Designing an antibody Fv against a Micromonospora flavin reductase

The target was a flavin reductase from Micromonospora: MTRDRPRAGAPHGPDRPSWRCRACAHPWPCGPAKLDLVRTYAGDPVGLCVYLCAQLHDAVADLCAADPAGQPDAGALFTRFIGWALRRRD

The starting Fv, numbered sequentially along each of its VH and VL chains, was: VH: QVQLVQSGAEVKKPGSSVKVSCKASGGTFSSHTINWVRQAPGQGLEWMGGIYAGTGTTNYAQKFQGRVTITADKSTSTAYMELSSLRSEDTAVYYCAREIPSTTSSTSAMDVWGQGTTVTVSS VL: QSVLTQPPSASGTPGQRVTISCSGSSSNIGLNDVNWYQQLPGTAPKLLIYDDNKRPSGVPDRFSGSKSGTSASLAISGLQSEDEADYYCAADDSEPPSIVFGGGIKLTVL

Folding the sequences together gives this model.
Amino acid sequence: MTRDRPRAGAPHGPDRPSWRCRACAHPWPCGPAKLDLVRTYAGDPVGLCVYLCAQLHDAVADLCAADPAGQPDAGALFTRFIGWALRRRD
Amino acid sequence: QVQLVQSGAEVKKPGSSVKVSCKASGGTFSSHTINWVRQAPGQGLEWMGGIYAGTGTTNYAQKFQGRVTITADKSTSTAYMELSSLRSEDTAVYYCAREIPSTTSSTSAMDVWGQGTTVTVSS
Amino acid sequence: QSVLTQPPSASGTPGQRVTISCSGSSSNIGLNDVNWYQQLPGTAPKLLIYDDNKRPSGVPDRFSGSKSGTSASLAISGLQSEDEADYYCAADDSEPPSIVFGGGIKLTVL
Repeated sequence: MTRDRPRAGAPHGPDRPSWRCRACAHPWPCGPAKLDLVRTYAGDPVGLCVYLCAQLHDAVADLCAADPAGQPDAGALFTRFIGWALRRRD
Repeated sequence: QVQLVQSGAEVKKPGSSVKVSCKASGGTFSSHTINWVRQAPGQGLEWMGGIYAGTGTTNYAQKFQGRVTITADKSTSTAYMELSSLRSEDTAVYYCAREIPSTTSSTSAMDVWGQGTTVTVSS
Repeated sequence: QSVLTQPPSASGTPGQRVTISCSGSSSNIGLNDVNWYQQLPGTAPKLLIYDDNKRPSGVPDRFSGSKSGTSASLAISGLQSEDEADYYCAADDSEPPSIVFGGGIKLTVL
């Protein structure tokens, strides 16, 4: 279960509160982060989705705090954080 | 409303360097990634690298590692790409392009492009 | 030499539906959503489709995108003469970390 906290020390982890990758600055999860997560959660697609939902929850909180008058697109953020992992299971 | 305006065409000799500028207007510069993409005559698009203006974090294509330097100046809303040790195969149009906001996209999609800068390397 | 593979050309007649393909690998299209760019002669590329199937504002709904596995498709229905252009697929790649493009496909409207 130590691998379900990939934020710590990971080169392609999220930089908060922007939620861009700290190494390449692409929106997290970036390509390398996705590859690392697939390897970490090999054989555990439900665990991956649970982890990504927790990250999405934190990302929405950070984005709302950074722009209280703005409204992040929840559907777009769901697709960004979760959608890629759901398509992989199918 | 958001525009990227690039510096003008350049003619260079092999072995020299070129620095292309990309000035952003009509939007928040520091919250976006600016990518550099080139296109040789009659050829396809080739990503060179990019910079997140907020932190100055860069990512370079492996092919250009060691020859390309990408920088950003937040005070002027301008990104720069410098390519050194020029060769004739570096003759191309060089584009800067801004990534779509990460709150509306899951990818490195580039929704605003500069007009392109033609760099000609000839002996 | 392009990381993503596209046929070099395609053609269609006005009103026809054409499909433009793009093939990649598990490290790019398999993990990451696909973007499509249209490039008219002498102009900069323009974002046509992002995140596999979303259209930016101003792009007609006759352009649609889809993805299956490591392959992606751009469909253009109601083909018009103004659709004659080069079309590029693109995606993030995880190995190495990068943005990769298809070689481009020249669409001719006959």

All structures and binding effects described here were predicted by computation, not measured at the bench.

Round 1 made VH S108A + VL L31Y. VH Ser108 had hydrogen-bonded to target His26, while VL Leu31 lay against target Leu35 and Trp84, its backbone bonded to Lys34. The variant ranked lower than the starting design. Both hydrogen bonds disappeared, and the tyrosine traded Trp84 for target Val38 and Arg88. Either mutation could have been responsible.

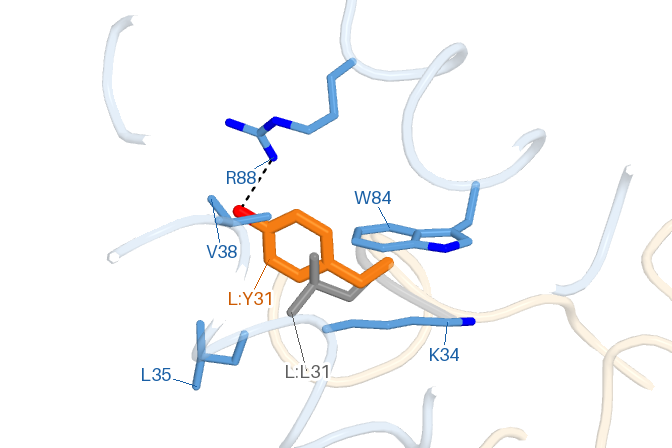
VL L31Y near target Lys34, Leu35 and Trp84, with the old side chain gray, the new one orange and target residues blue. In every panel, a dashed line is a polar contact in that particular model; the description keeps to bonds found in a majority of the models.

Round 2 tried VH Y52H + VH T107S. Tyr52 had rested on target Arg20 and Ala25, and Thr107 grazed target Pro27. The modelled interface deteriorated. Histidine hydrogen-bonded to Arg20 but left Ala25, and the serine made no lasting contact, so reduced packing may have been the cost.

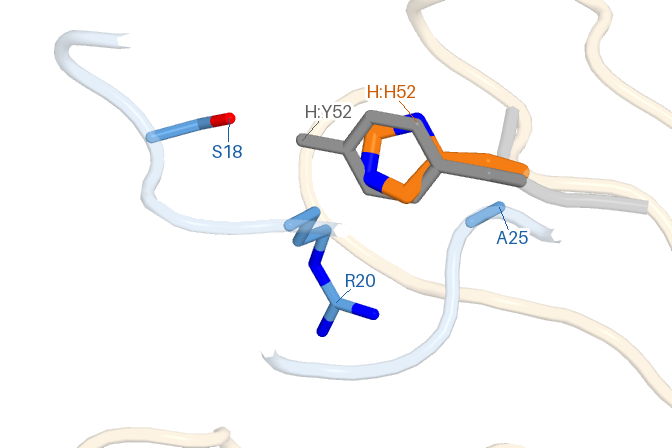
VH Y52H beside target Arg20 and Ala25.

In round 3, VH S106R + VL S94D replaced a VH serine lying against target Arg80 and a VL serine that touched target Leu35 and hydrogen-bonded to the Gly31 backbone. The predicted effect was strongly negative. The Fv could not be placed reliably, leaving repulsion between the two arginines only a guess.

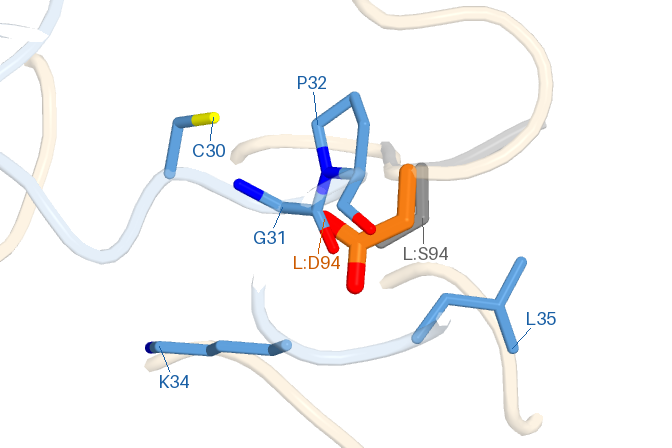
VL S94D overlaid near target Gly31, Pro32 and Leu35.

Round 4 brought VH S105Y + VL N32F. Ser105 had brushed target Arg80, and Asn32 hydrogen-bonded to target Lys34. The pair scored far below the starting design. No dependable binding mode emerged, although a phenylalanine side chain could not have kept that bond.

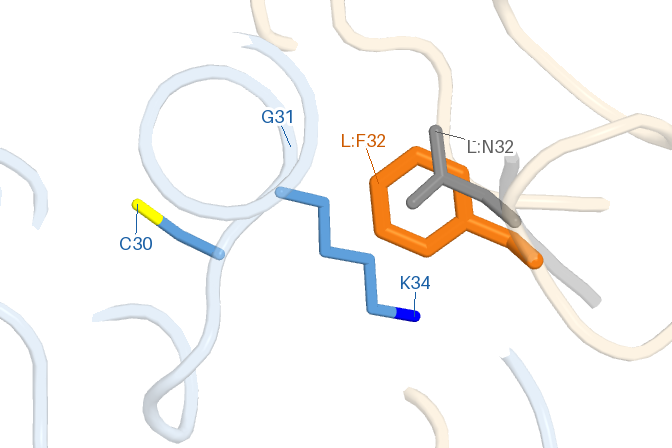
VL N32F with target Cys30, Gly31 and Lys34.

Round 5 combined VH T104I + VH S108N, changing a threonine that just reached target Ala76 and the serine bonded to target His26. The ranking hardly moved, and the starting design remained the current lead. Isoleucine only skimmed target Asp73 and Ala76, and asparagine lost the His26 bond, suggesting that this bond was dispensable.

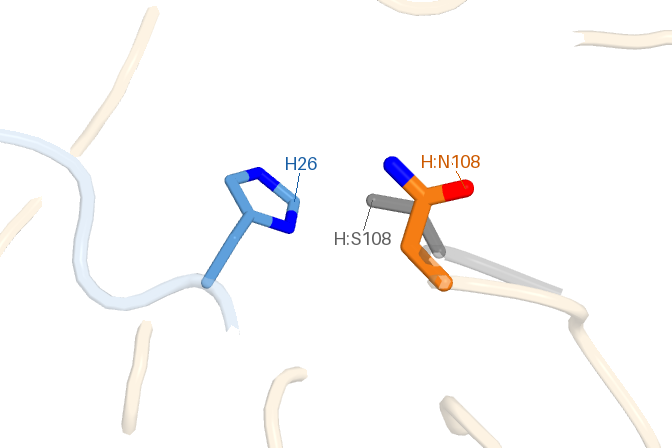
VH S108N next to target His26.

Round 6 tested VH N59F + VH S106K, where the old residues leaned on target Cys24 and Arg80, respectively. It was predicted to destabilize the complex severely. With no trustworthy structure the cause stayed open, but a positive charge had again been introduced near Arg80.

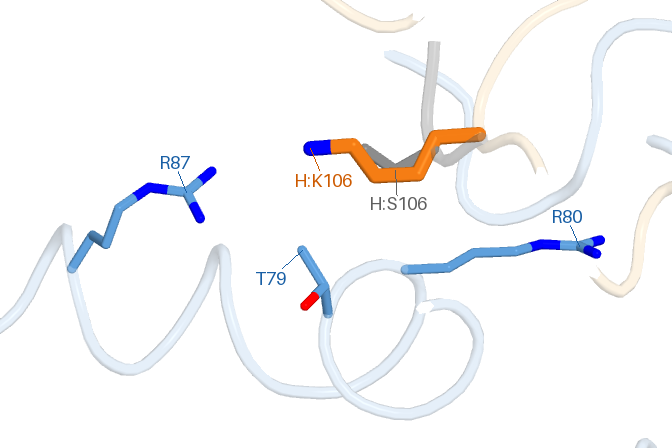
VH S106K with target Thr79, Arg80 and Arg87.

Round 7 made VH T104F + VL E95D. Thr104 had only its glancing contact with target Ala76, and Glu95 lay against target Leu35. The modelled interface improved greatly, and this became the current lead. VH Phe104 settled among target Leu63, Pro72, Asp73 and Leu77, its backbone hydrogen-bonding to Arg80, while VL Asp95 stayed on Leu35. VH Asn59 gained a bond to the target Cys24 backbone. Covering that largely nonpolar patch with a ring probably outweighed the losses, which included the salt bridge from VH Glu99 to target Arg20.

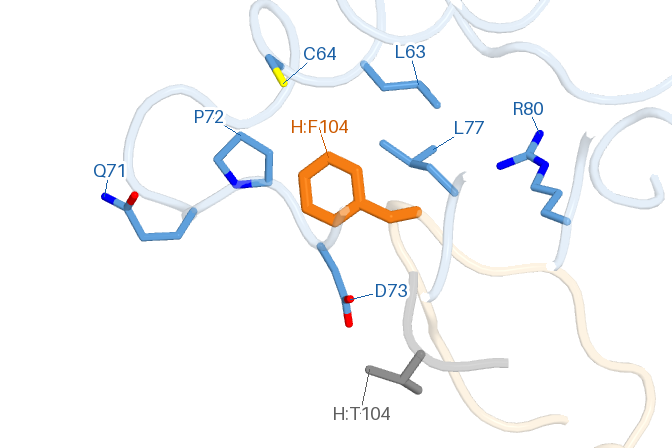
VH T104F with target Leu63, Pro72, Asp73, Leu77 and Arg80.

Round 8 applied VH F104T + VL D92T, exchanging the ring on that patch and an aspartate with no stable target contact. The variant ranked far lower than the current lead. The Fv shifted, VH Thr104 merely grazed target Asp73 and Ala76, and VL Thr92 remained unengaged, which pointed to the phenylalanine as the main source of the earlier gain.

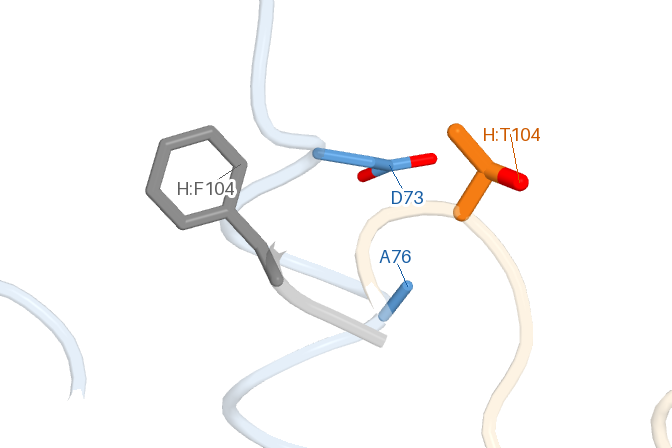
VH F104T near target Asp73 and Ala76.

In round 9, VH F104S + VL S94V replaced the same ring and the serine bonded to target Gly31. The predicted effect was heavily negative. VH Ser104 scarcely reached target Ala76, and valine touched target Gly31, Pro32 and Leu35 without the hydrogen bond. Both losses plausibly contributed.

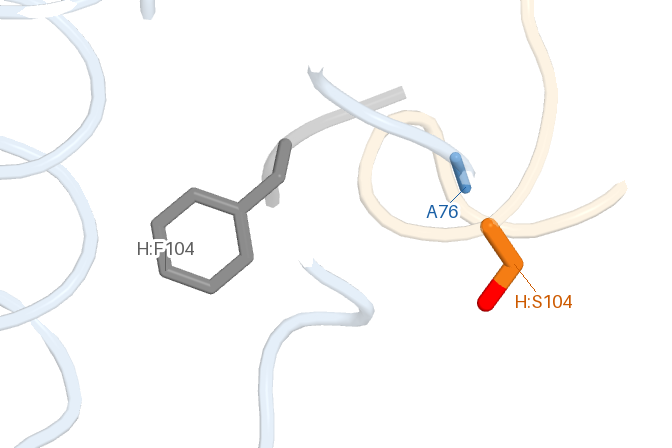
VH F104S with target Ala76.

Round 10 tried VH N59Q + VL N32S. Asn59 had hydrogen-bonded to target Arg3 and the Cys24 backbone, and Asn32 to target Lys34. The variant probably ranked lower. Glutamine bonded to target His26 instead, and serine hardly reached Lys34, hinting that asparagine's length suited both sites.

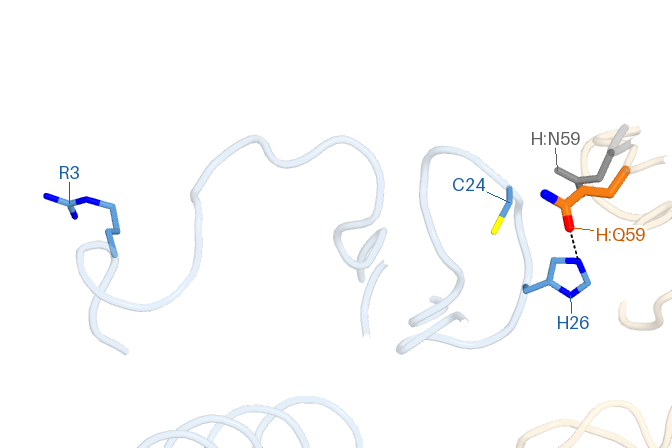
VH N59Q among target Arg3, Cys24 and His26.

Round 11 paired VH Y52T + VL L31Y. In the current lead, Tyr52 hydrogen-bonded to target Arg20 and covered Ala25, while Leu31 sat on target Leu35 and Trp84. The modelled interface deteriorated sharply, with no reliable placement of the Fv. VL L31Y had been less disruptive in round 1, so suspicion fell on the missing VH ring.

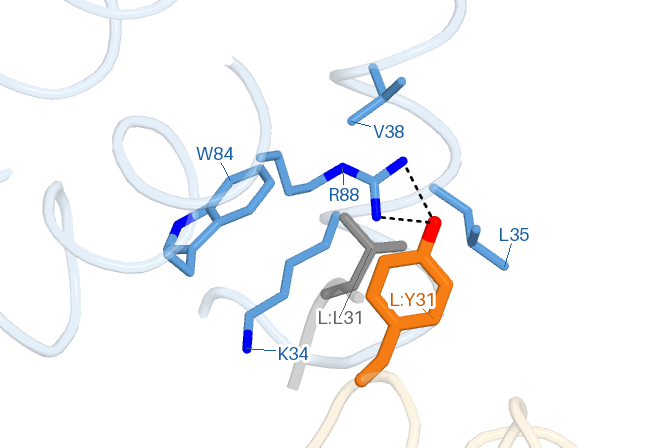
VL L31Y with target Leu35, Val38, Trp84 and Arg88.

Round 12 introduced VH N59Y + VL S94L at residues bonded to the target backbone at Cys24 and Gly31, respectively. It scored far below the current lead. The binding geometry was uncertain, but both sites may have been too tight for bulky replacements.

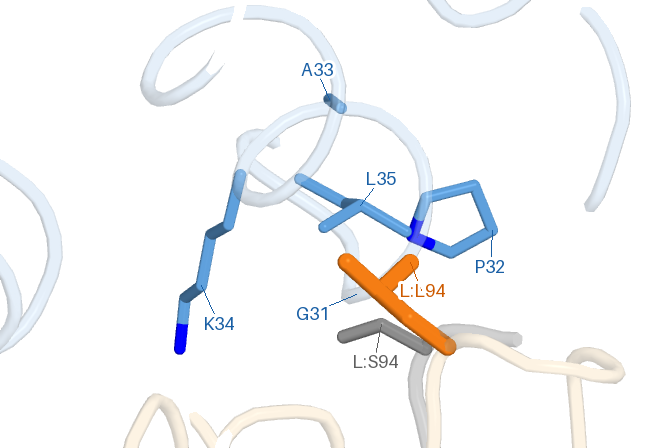
VL S94L overlaid beside target Gly31, Pro32 and Leu35.

Round 13 made VH S31T + VL N32D, changing a serine that brushed target Arg20 and the asparagine bonded to target Lys34. The predicted effect was strongly negative. Threonine still only brushed Arg20. Aspartate formed a salt bridge with Lys34, but the Fv shifted and lost its bonds to the target backbone at Cys24 and Gly31, perhaps costing more than the charge pair returned.

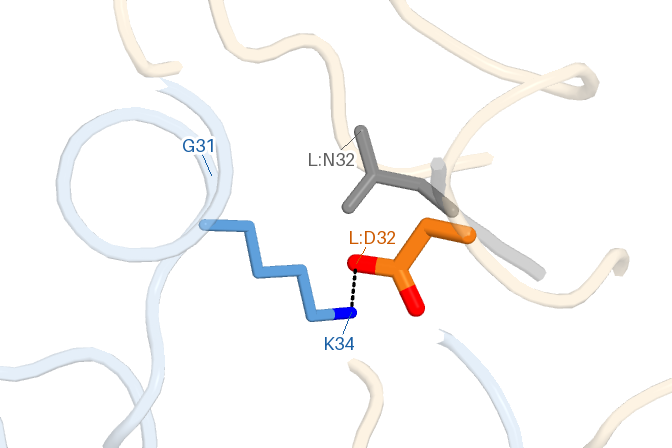
VL N32D near target Gly31 and Lys34.

Round 14 tested VH Y52L + VL G30L, at the tyrosine on target Arg20 and Ala25 and a glycine just within reach of target Arg88. The variant ranked lower. VH Leu52 kept the packing but not the Arg20 hydrogen bond, and VL Leu30 leaned on Arg88. The added contact apparently could not make up for tyrosine's ring and hydroxyl.

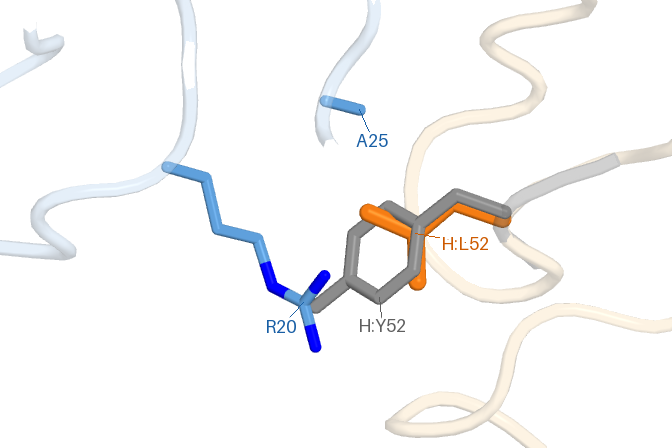
VH Y52L with target Arg20 and Ala25.

In round 15, VH F104R + VL D33L replaced the ring on the target Leu63 patch and an aspartate that had formed a salt bridge with target Arg87. The pair was predicted to destabilize the complex greatly. Both new side chains made only marginal contacts. Arginine presumably suited the nonpolar patch poorly, and the lost salt bridge may have added to the cost.

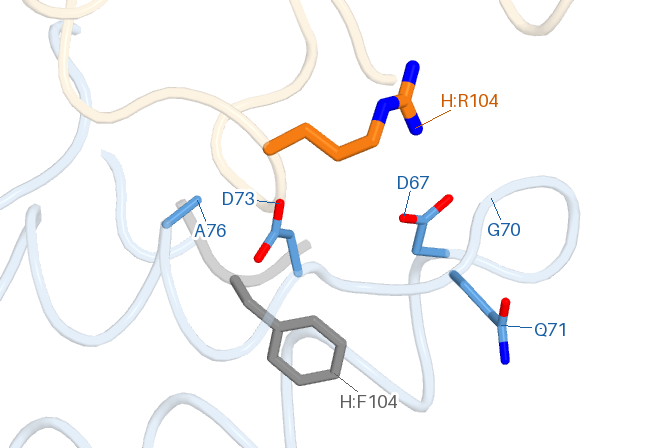
VH F104R near target Gly70, Gln71, Asp73 and Ala76.

Round 16 combined VH H32Y + VL P97Y. His32 had no persistent target contact, and Pro97 rested on target Pro32. The variant scored above the current lead and replaced it. VL Tyr97 kept Pro32 and extended to target Cys24 and His26, whereas VH Tyr32 stayed unengaged. The broader VL packing was the likelier explanation, though neither mutation was tested alone.

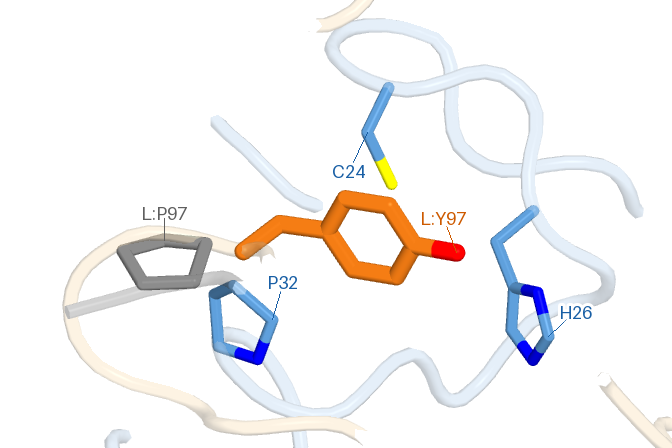
VL P97Y with target Cys24, His26 and Pro32.

Round 17 tried VH T103I + VH S108D. Thr103 had lain against target Leu63, and Ser108 by now only grazed target His26. The predicted effect was about neutral, and the current lead stood. Isoleucine added target Asp67 and a backbone hydrogen bond to Arg80, while the aspartate found no steady partner. Elsewhere VL Asp95 gained a salt bridge to target Arg39 and VL Tyr97 left target Cys24, so gains and losses may have cancelled.

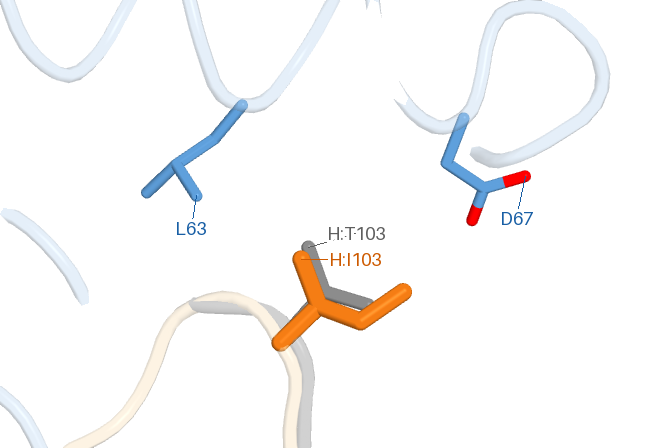
VH T103I beside target Leu63 and Asp67.

The best design came from round 16, carried VH H32Y + VH T104F + VL E95D + VL P97Y, and ranked far higher than the start, with a confidently modelled interface: VH: QVQLVQSGAEVKKPGSSVKVSCKASGGTFSSYTINWVRQAPGQGLEWMGGIYAGTGTTNYAQKFQGRVTITADKSTSTAYMELSSLRSEDTAVYYCAREIPSTFSSTSAMDVWGQGTTVTVSS VL: QSVLTQPPSASGTPGQRVTISCSGSSSNIGLNDVNWYQQLPGTAPKLLIYDDNKRPSGVPDRFSGSKSGTSASLAISGLQSEDEADYYCAADDSDPYSIVFGGGIKLTVL

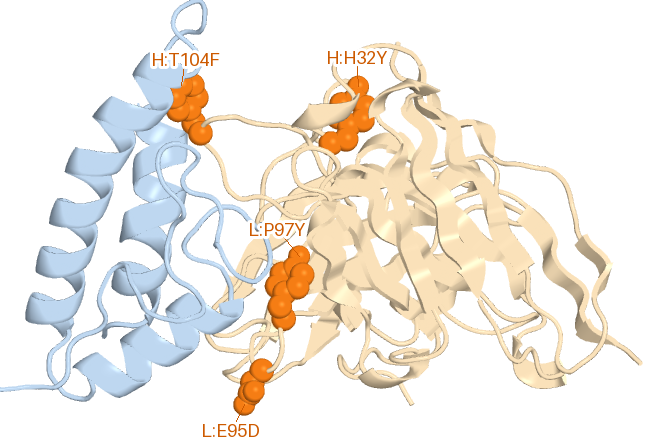
The whole final complex, with the target pale blue, the Fv pale orange and the mutated side chains as orange spheres.

Overall, the predictions favored aromatic side chains where smaller residues had left target surface uncovered. The strongest case was phenylalanine at VH 104, on target Leu63, Pro72 and Leu77, a patch that threonine, isoleucine, serine and arginine did not fill. Tyrosine at VL 97, across target Cys24, His26 and Pro32, had support from one paired change.

They also favored keeping VH Tyr52 on target Arg20 and Ala25, VL Leu31 on target Leu35 and Trp84, and short, neutral hydrogen-bonding residues at VH Asn59, VL Asn32 and VL Ser94, facing target Cys24, Lys34 and Gly31, respectively. VH 103 and 108 appeared more tolerant. Since mutations always came in pairs, the cautions remained inferences: avoid bulk at those short polar sites, aspartate at VL 32 or 94, and positive charge at VH 104 or 106 near target Arg80.